A phenylalanine in a loop of Immunity protein 35, a bacterial protein, lies at the center of the site this nanobody is designed against. All structures and binding effects here are predictions, and nothing has been measured.

Target sequence: MTPQTFRKKPVEIQARQLTAENVAEVAEWCGGLNVADLEWDYSQGAYYVPDGGGYVFAPFKTPGLVIRTLEGDHFAELTSFVICGVKGEFYSCKADIFAATYERI

Starting nanobody: QVQLVESGGGLVQAGGSLRLSCAASGRTDSIYYTGWFRQAPGKERDIVAAISGSGDEAYYADSVKGRFTISRDNAKNTVYLQMNSLKPEDTAVYYCNAIPSGSYFRPEDVSWGQGTQVTVSS

In silico complex, binder last:
């Protein structure tokens, strides 16, 4: 059985880069949680996320944003891009991956 | 499904050095981060250092920067904490943990060791 070859359709997305100044606004935009509003649990070394009783590992109180995805909560540190995908789903990637993957139009 | 065993604790004079080991067994290929924590009597457990599963990223509490070094030997499935210039305030039970998935976790998914005592005399 020979693998079939496919080409991914091009898509346009919306994205915002996280900064110390815009984290709260980006959190509102993506329905996420600003970690400045979360409790740090020293015994777990992580931010406590209220809605699930779980934690998000962010090394040593690293500032950033919790993005709420269907697969669970994910931490996005400052300088990361928060992306709204074609189905309205939010996710993130680091700035170097974003530069390699996307272009401004 | 990861079992962790700490070793290398003991009694040491201030200014001395110790190397702690955190040996992992079981599903060690799924470890996202390993952290070293310490708990002094009457205090909450507190994170001291952490290292990624690949060993590429290491993080330290401010109180130990420049004195402690975390490292990983993937061939032995072991994480080390090299503790130099030890102070009496470093006296604690030291625990390692392993977070098995991405950045989100529940406490029941975290593996912990049994702890190893470090006592630093003045």
């Amino acid at each position: 059985m020979t693998p079939q070859t496919f080409r991914k359709k091009p898509v346009e997305i919306q994205a915002r880069q996280l900064t110390a100044e815009n984290v709260a606004e980006v959190a509102e935009w993506c329905g996420g949680l600003n970690v400045a509003d979360l409790e740090w649990d020293y015994s777990q070394g992580a931010y406590y996320v209220p809605d699930g009783g779980g934690y998000v590992f962010a090394p040593f109180k690293t500032p950033g944003l919790v993005i709420r995805t269907l697969e669970g909560d994910h931490f996005a540190e400052l300088t990361s891009f928060v992306i709204c995908g074609v189905k309205g789903e939010f996710y993130s990637c680091k700035a170097d991956i974003f530069a390699a993957t996307y272009e401004r139009i | 499904q990861v079992q962790l065993v700490e070793s290398g604790g003991g009694l040491v004079q201030a200014g001395g050095s110790l190397r702690l080991s955190c040996a992992a067994s079981g599903r060690t290929d799924s470890i996202y981060y390993t952290g070293w924590f310490r708990q002094a009597p009457g205090k909450e457990r507190d994170i001291v250092a952490a290292i990624s599963g690949s060993g590429d990223e290491a993080y330290y509490a401010d109180s130990v920067k420049g004195r402690f070094t975390i490292s990983r030997d993937n061939a032995k499935n072991t994480v080390y904490l090299q503790m130099n210039s030890l102070k009496p305030e470093d006296t604690a039970v030291y625990y390692c943990n392993a977070i098995p998935s991405g950045s989100y976790f529940r406490p029941e998914d975290v593996s912990w060791g049994q702890g190893t005592q470090v006592t630093v005399s003045s």

Numbering runs sequentially along each chain and follows no antibody scheme. The phenylalanine is target F57, and the binder meets it with Y33 in CDR1 and I99, S103 and F105 in CDR3. Binder framework residues cover the target loop from Y42 to G45. Each mutant is compared with the parent sequence, meaning the best design up to that point.

## Mutant 1: F105L

When you put F105L into the binder, predicted affinity falls. The phenylalanine rests against target A46, Y55 and F57 and makes a backbone hydrogen bond with Y55. Leucine yields no reliable pose, perhaps because it cannot cover the same surface.

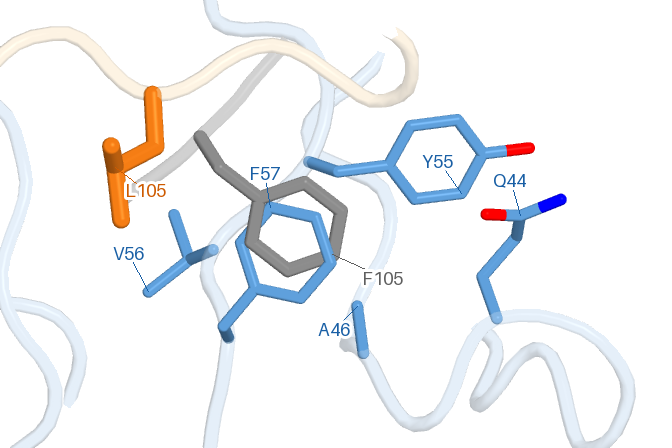
Binder F105L near target A46, Y55 and F57, with the old side chain gray, the new one orange and target residues blue. Here and below, any dashes link polar atoms that lie close in one sampled model; the text goes by what most predictions agree on, which may be fewer bonds.

## Mutant 2: V110N

Relative to the parent sequence, V110N in CDR3 weakens the modelled association. Valine only grazes target Q44, yet asparagine leaves the pose uncertain. So light a contact does not explain the loss.

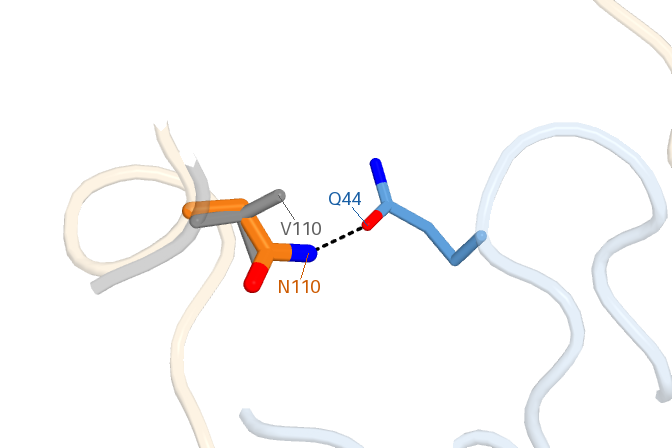
Binder V110N beside target Q44.

## Mutant 3: Y104F

Think of Y104F in CDR3 as a predicted upgrade to binding. Tyrosine lies against target G54 and D73, while phenylalanine also reaches G52, Y55 and V56. Shedding the hydroxyl may let the ring settle more closely onto this strand. The swap joins the parent sequence.

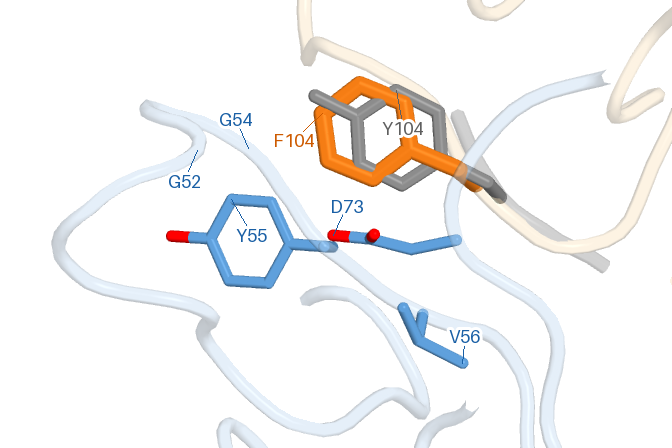
Binder Y104F with target G52, G54, Y55, V56 and D73.

## Mutant 4: F105I

With F105I in the binder, computed affinity drops. Isoleucine keeps target F57 but gives up A46 and Y55, including the backbone bond. The pose shifts, and binder S103 loses its backbone bond to target F57. Hydrophobicity alone seems insufficient here.

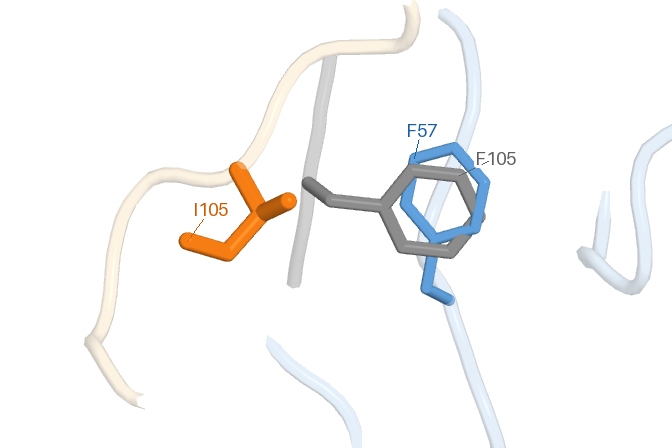
Binder F105I near target F57, with the old binder laid onto the new pose.

## Mutant 5: F105Y

Compared with the parent sequence, F105Y weakens predicted binding. Tyrosine retains the ring's contacts and adds a hydrogen bond to the target Q44 backbone. However, binder F37 and R45 lose packing against target G45 and S43, respectively, and binder S103 loses its bond to target F75. Accommodating the hydroxyl may cost more than it returns.

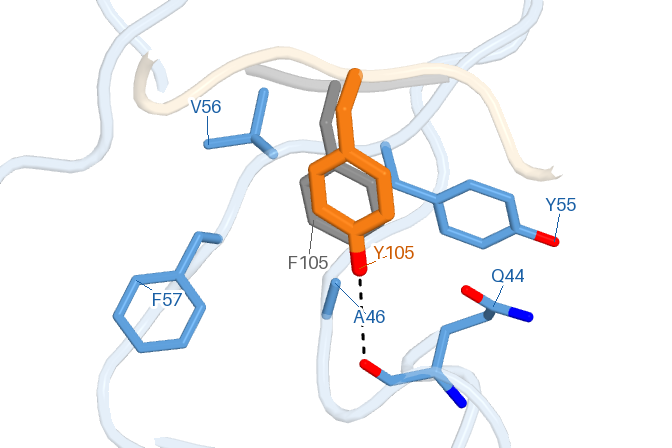
Binder F105Y with target Q44, A46, Y55 and F57.

## Mutant 6: S103V

S103V counts as a downgrade to modelled binding. Serine hydrogen-bonds to the backbone of target D73 and F75. Valine keeps the backbone bond with target F57 and gains packing, but has no hydroxyl for the other bonds. A branched, nonpolar group probably fits poorly beside this polar backbone.

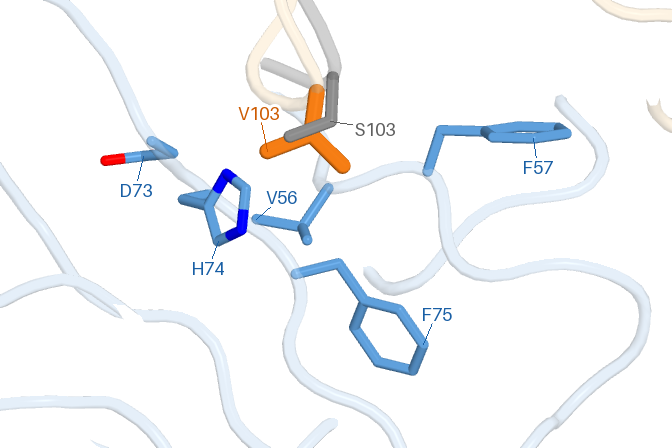
Binder S103V with target V56, F57, D73 and F75.

## Mutant 7: F104D

Put F104D into the binder and predicted affinity falls sharply. The ring spans target G52, G54, Y55, V56 and D73, whereas aspartate gives no dependable pose. Losing that broad surface and bringing a negative charge near D73 could both contribute.

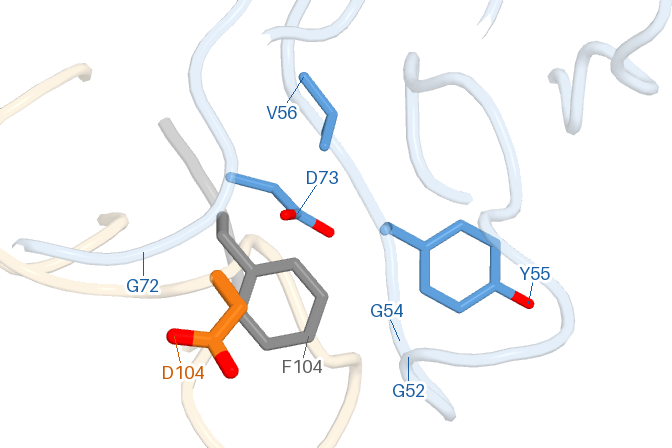
Binder F104D near target G54, Y55 and D73, with the mutant laid onto the earlier design's pose.

## Mutant 8: A50P

Relative to the parent sequence, A50P in CDR2 strengthens the computed association. Alanine touches target F57, and proline extends to target P59 as well, plausibly filling spare room. Binder Y32 also comes against target F57, although contacts with target G45 and F75 are lost elsewhere. The swap is carried forward.

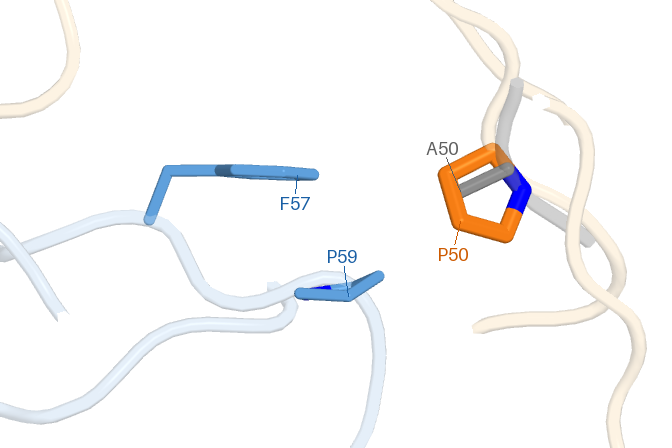
Binder A50P with target F57 and P59.

## Mutant 9: F105Y with P50 present

Think of F105Y on this background as a predicted downgrade. Tyrosine again keeps the ring's contacts and bonds to the target Q44 backbone, while binder Y59 gains a hydrogen bond to target K94. These gains leave the decline unexplained.

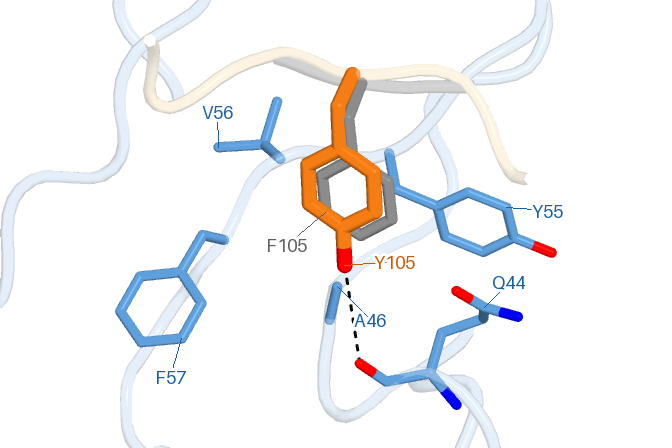
Binder F105Y with target Q44, A46, Y55 and F57.

## Mutant 10: Y33F

When Y33F goes into the binder, expected affinity falls. Either ring sits against target F57. Binder I47 regains target G45, but binder P50 loses target P59, so the hydroxyl may matter indirectly, by positioning nearby residues.

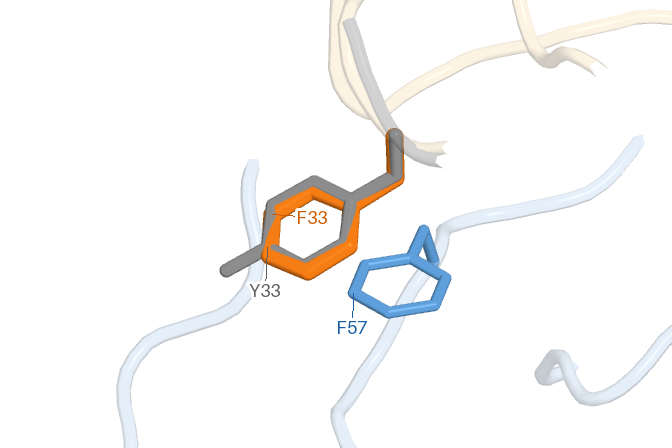
Binder Y33F beside target F57.

## Mutant 11: Y33R, E57D and F105W

Against the parent sequence, Y33R, E57D and F105W together greatly weaken the modelled association. In the parent, binder Y33 and F105 both contact target F57, and binder E57 in CDR2 forms a salt bridge with target K94. The mutant has no trustworthy pose. Added charge, shorter reach and extra bulk are all possible causes.

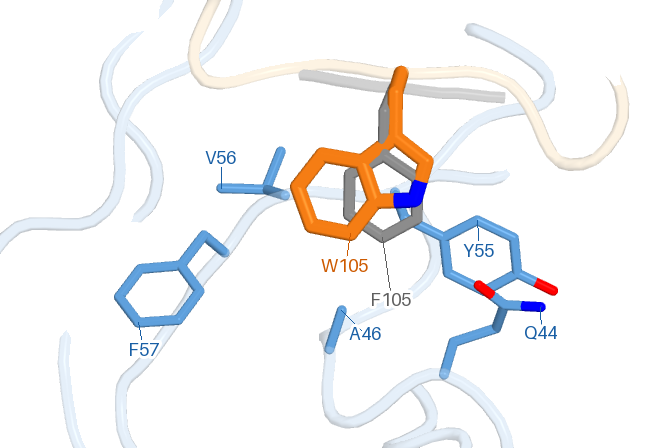
Binder F105W with target A46, Y55 and F57.

## Mutant 12: I99P, S103T and V110F

Consider I99P, S103T and V110F a large predicted downgrade. Binder P99 still meets target F57, and binder F110 only brushes target Q44. Threonine keeps the backbone bond to target F57 but lacks serine's hydrogen bonds to target D73 and H74. Binder E57 also ends up near the like charge of target E77. No single swap can be blamed.

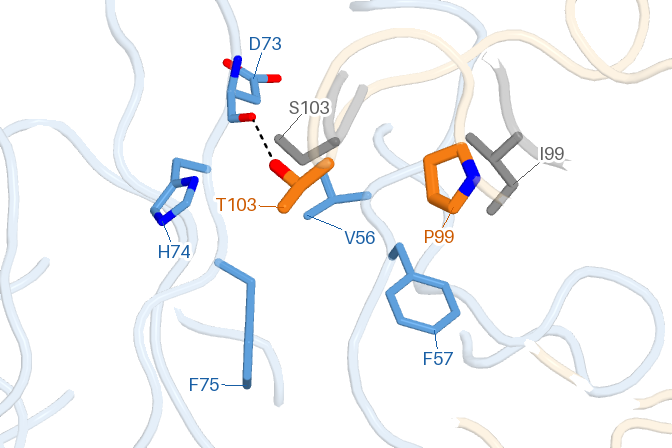
Binder S103T and I99P with target F57, D73 and H74.

## Mutant 13: P50K, I99F and S103G

When you put P50K, I99F and S103G into the binder, predicted affinity rises. Lysine keeps proline's packing on target F57 and P59 and adds hydrogen bonds to the backbone of target G45, A58 and P59. Its long chain and terminal amine suit a nonpolar patch edged with carbonyls.

Binder F99 maintains contact with target F57, and binder G103 keeps its backbone bond there while surrendering serine's other bonds. Binder I47 gains a backbone bond with target Y42, while binder F104 loses packing on target Y55. The swaps share the credit, and all enter the parent sequence.

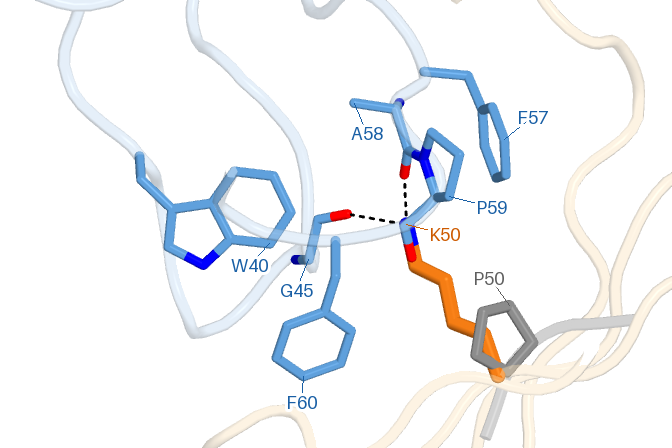
Binder P50K with target G45, F57, A58 and P59.

## Mutant 14: Y32D, F99Y and F105L

Relative to the parent sequence, Y32D, F99Y and F105L severely weaken computed binding. Each alters a ring that touches target F57, and no clear pose emerges. F105L is unfavorable alone in an earlier background, but the others may add to the loss.

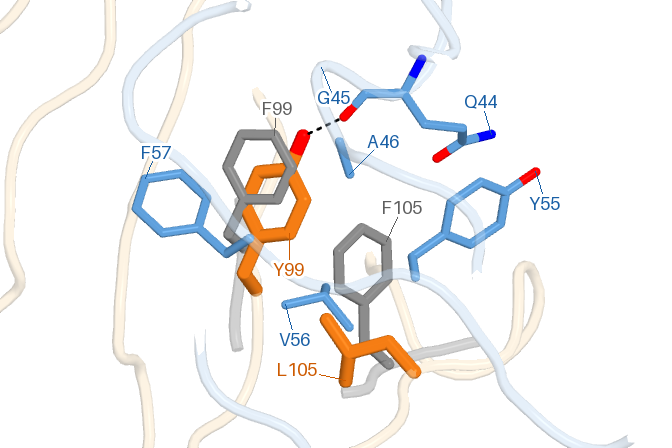
Binder F105L and F99Y with target A46, Y55 and F57.

## Mutant 15: E57R

Think of E57R as roughly neutral for predicted binding. In this parent, binder E57 only skims target K94, and arginine finds no lasting contact. Tolerating a charge reversal suggests that the position now contributes little. The parent keeps glutamate.

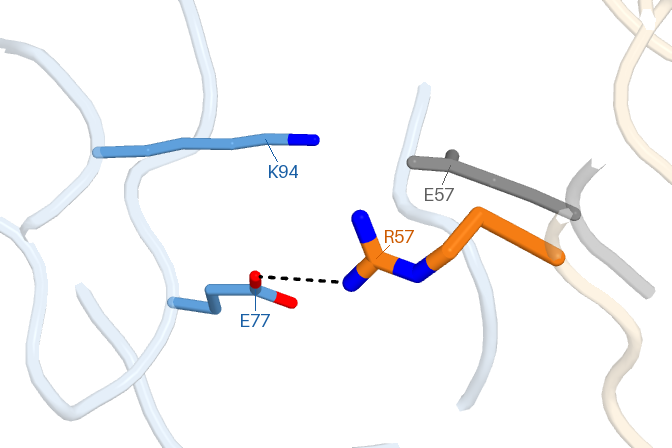
Binder E57R with target E77 and K94.

## Mutant 16: F99P, S101G and G103V

With F99P, S101G and G103V in the binder, modelled affinity drops steeply. Binder positions 99 and 101 lose their contact with target F57, already faint for 101. Valine keeps the backbone bond to target F57 and touches target H74. However, binder F105 loses target F57, and binder F104 loses its backbone bond with target D73. The combination probably reshapes CDR3.

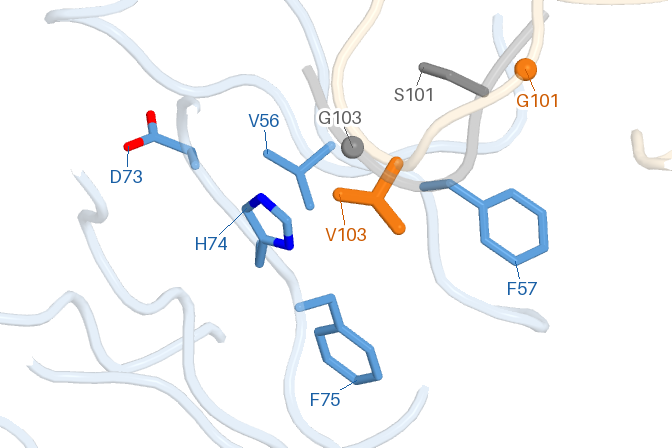
Binder G103V and S101G with target F57, D73 and H74.

## Mutant 17: Y32F, F104Y and F105M

Compared with the parent sequence, Y32F, F104Y and F105M greatly weaken the predicted association. The original rings contact target F57 (from 32), G52 and G54 (from 104), and A46, Y55 and F57 (from 105). The mutant's pose is unresolved. Restoring the hydroxyl at 104 and removing the ring at 105 both echo earlier comparisons, though their effects cannot be separated here.

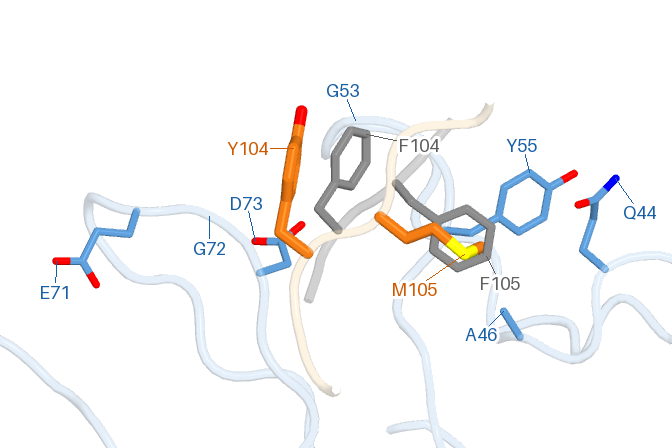
Binder F104Y and F105M with target A46, Y55 and D73.

## What the target wants

The best design is mutant 13, which carries A50K, I99F, S103G and Y104F relative to the start. Its predicted binding is far better, and its interface is modelled with confidence.

Final nanobody: QVQLVESGGGLVQAGGSLRLSCAASGRTDSIYYTGWFRQAPGKERDIVAKISGSGDEAYYADSVKGRFTISRDNAKNTVYLQMNSLKPEDTAVYYCNAFPSGGFFRPEDVSWGQGTQVTVSS

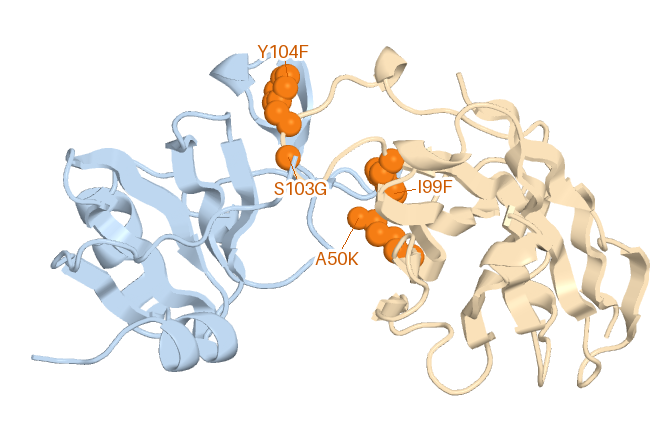
The final complex, with the target pale blue, the binder pale orange and side chains that differ from the start as orange spheres.

The predictions favor surrounding target F57 with aromatic binder residues: Y32, Y33, F99 and F105. Phenylalanine at 105 beats every replacement tried alone, and it is also preferred to tyrosine at 104, over target G52 and G54. Binder residues 103 to 105 anchor CDR3 through backbone bonds with target F57, D73 and Y55, while framework F37, R45, D46 and I47 hold the target's Y42 to G45 loop.

At binder position 50, the models favor a side chain that reaches target P59. Lysine also bonds to the nearby backbone, though its benefit, like that of F99 and G103, is seen only in combination. They favor keeping 103 small and unbranched, and avoiding aspartate at 104, asparagine at 110, phenylalanine at 33, and aliphatic residues or tyrosine at 105.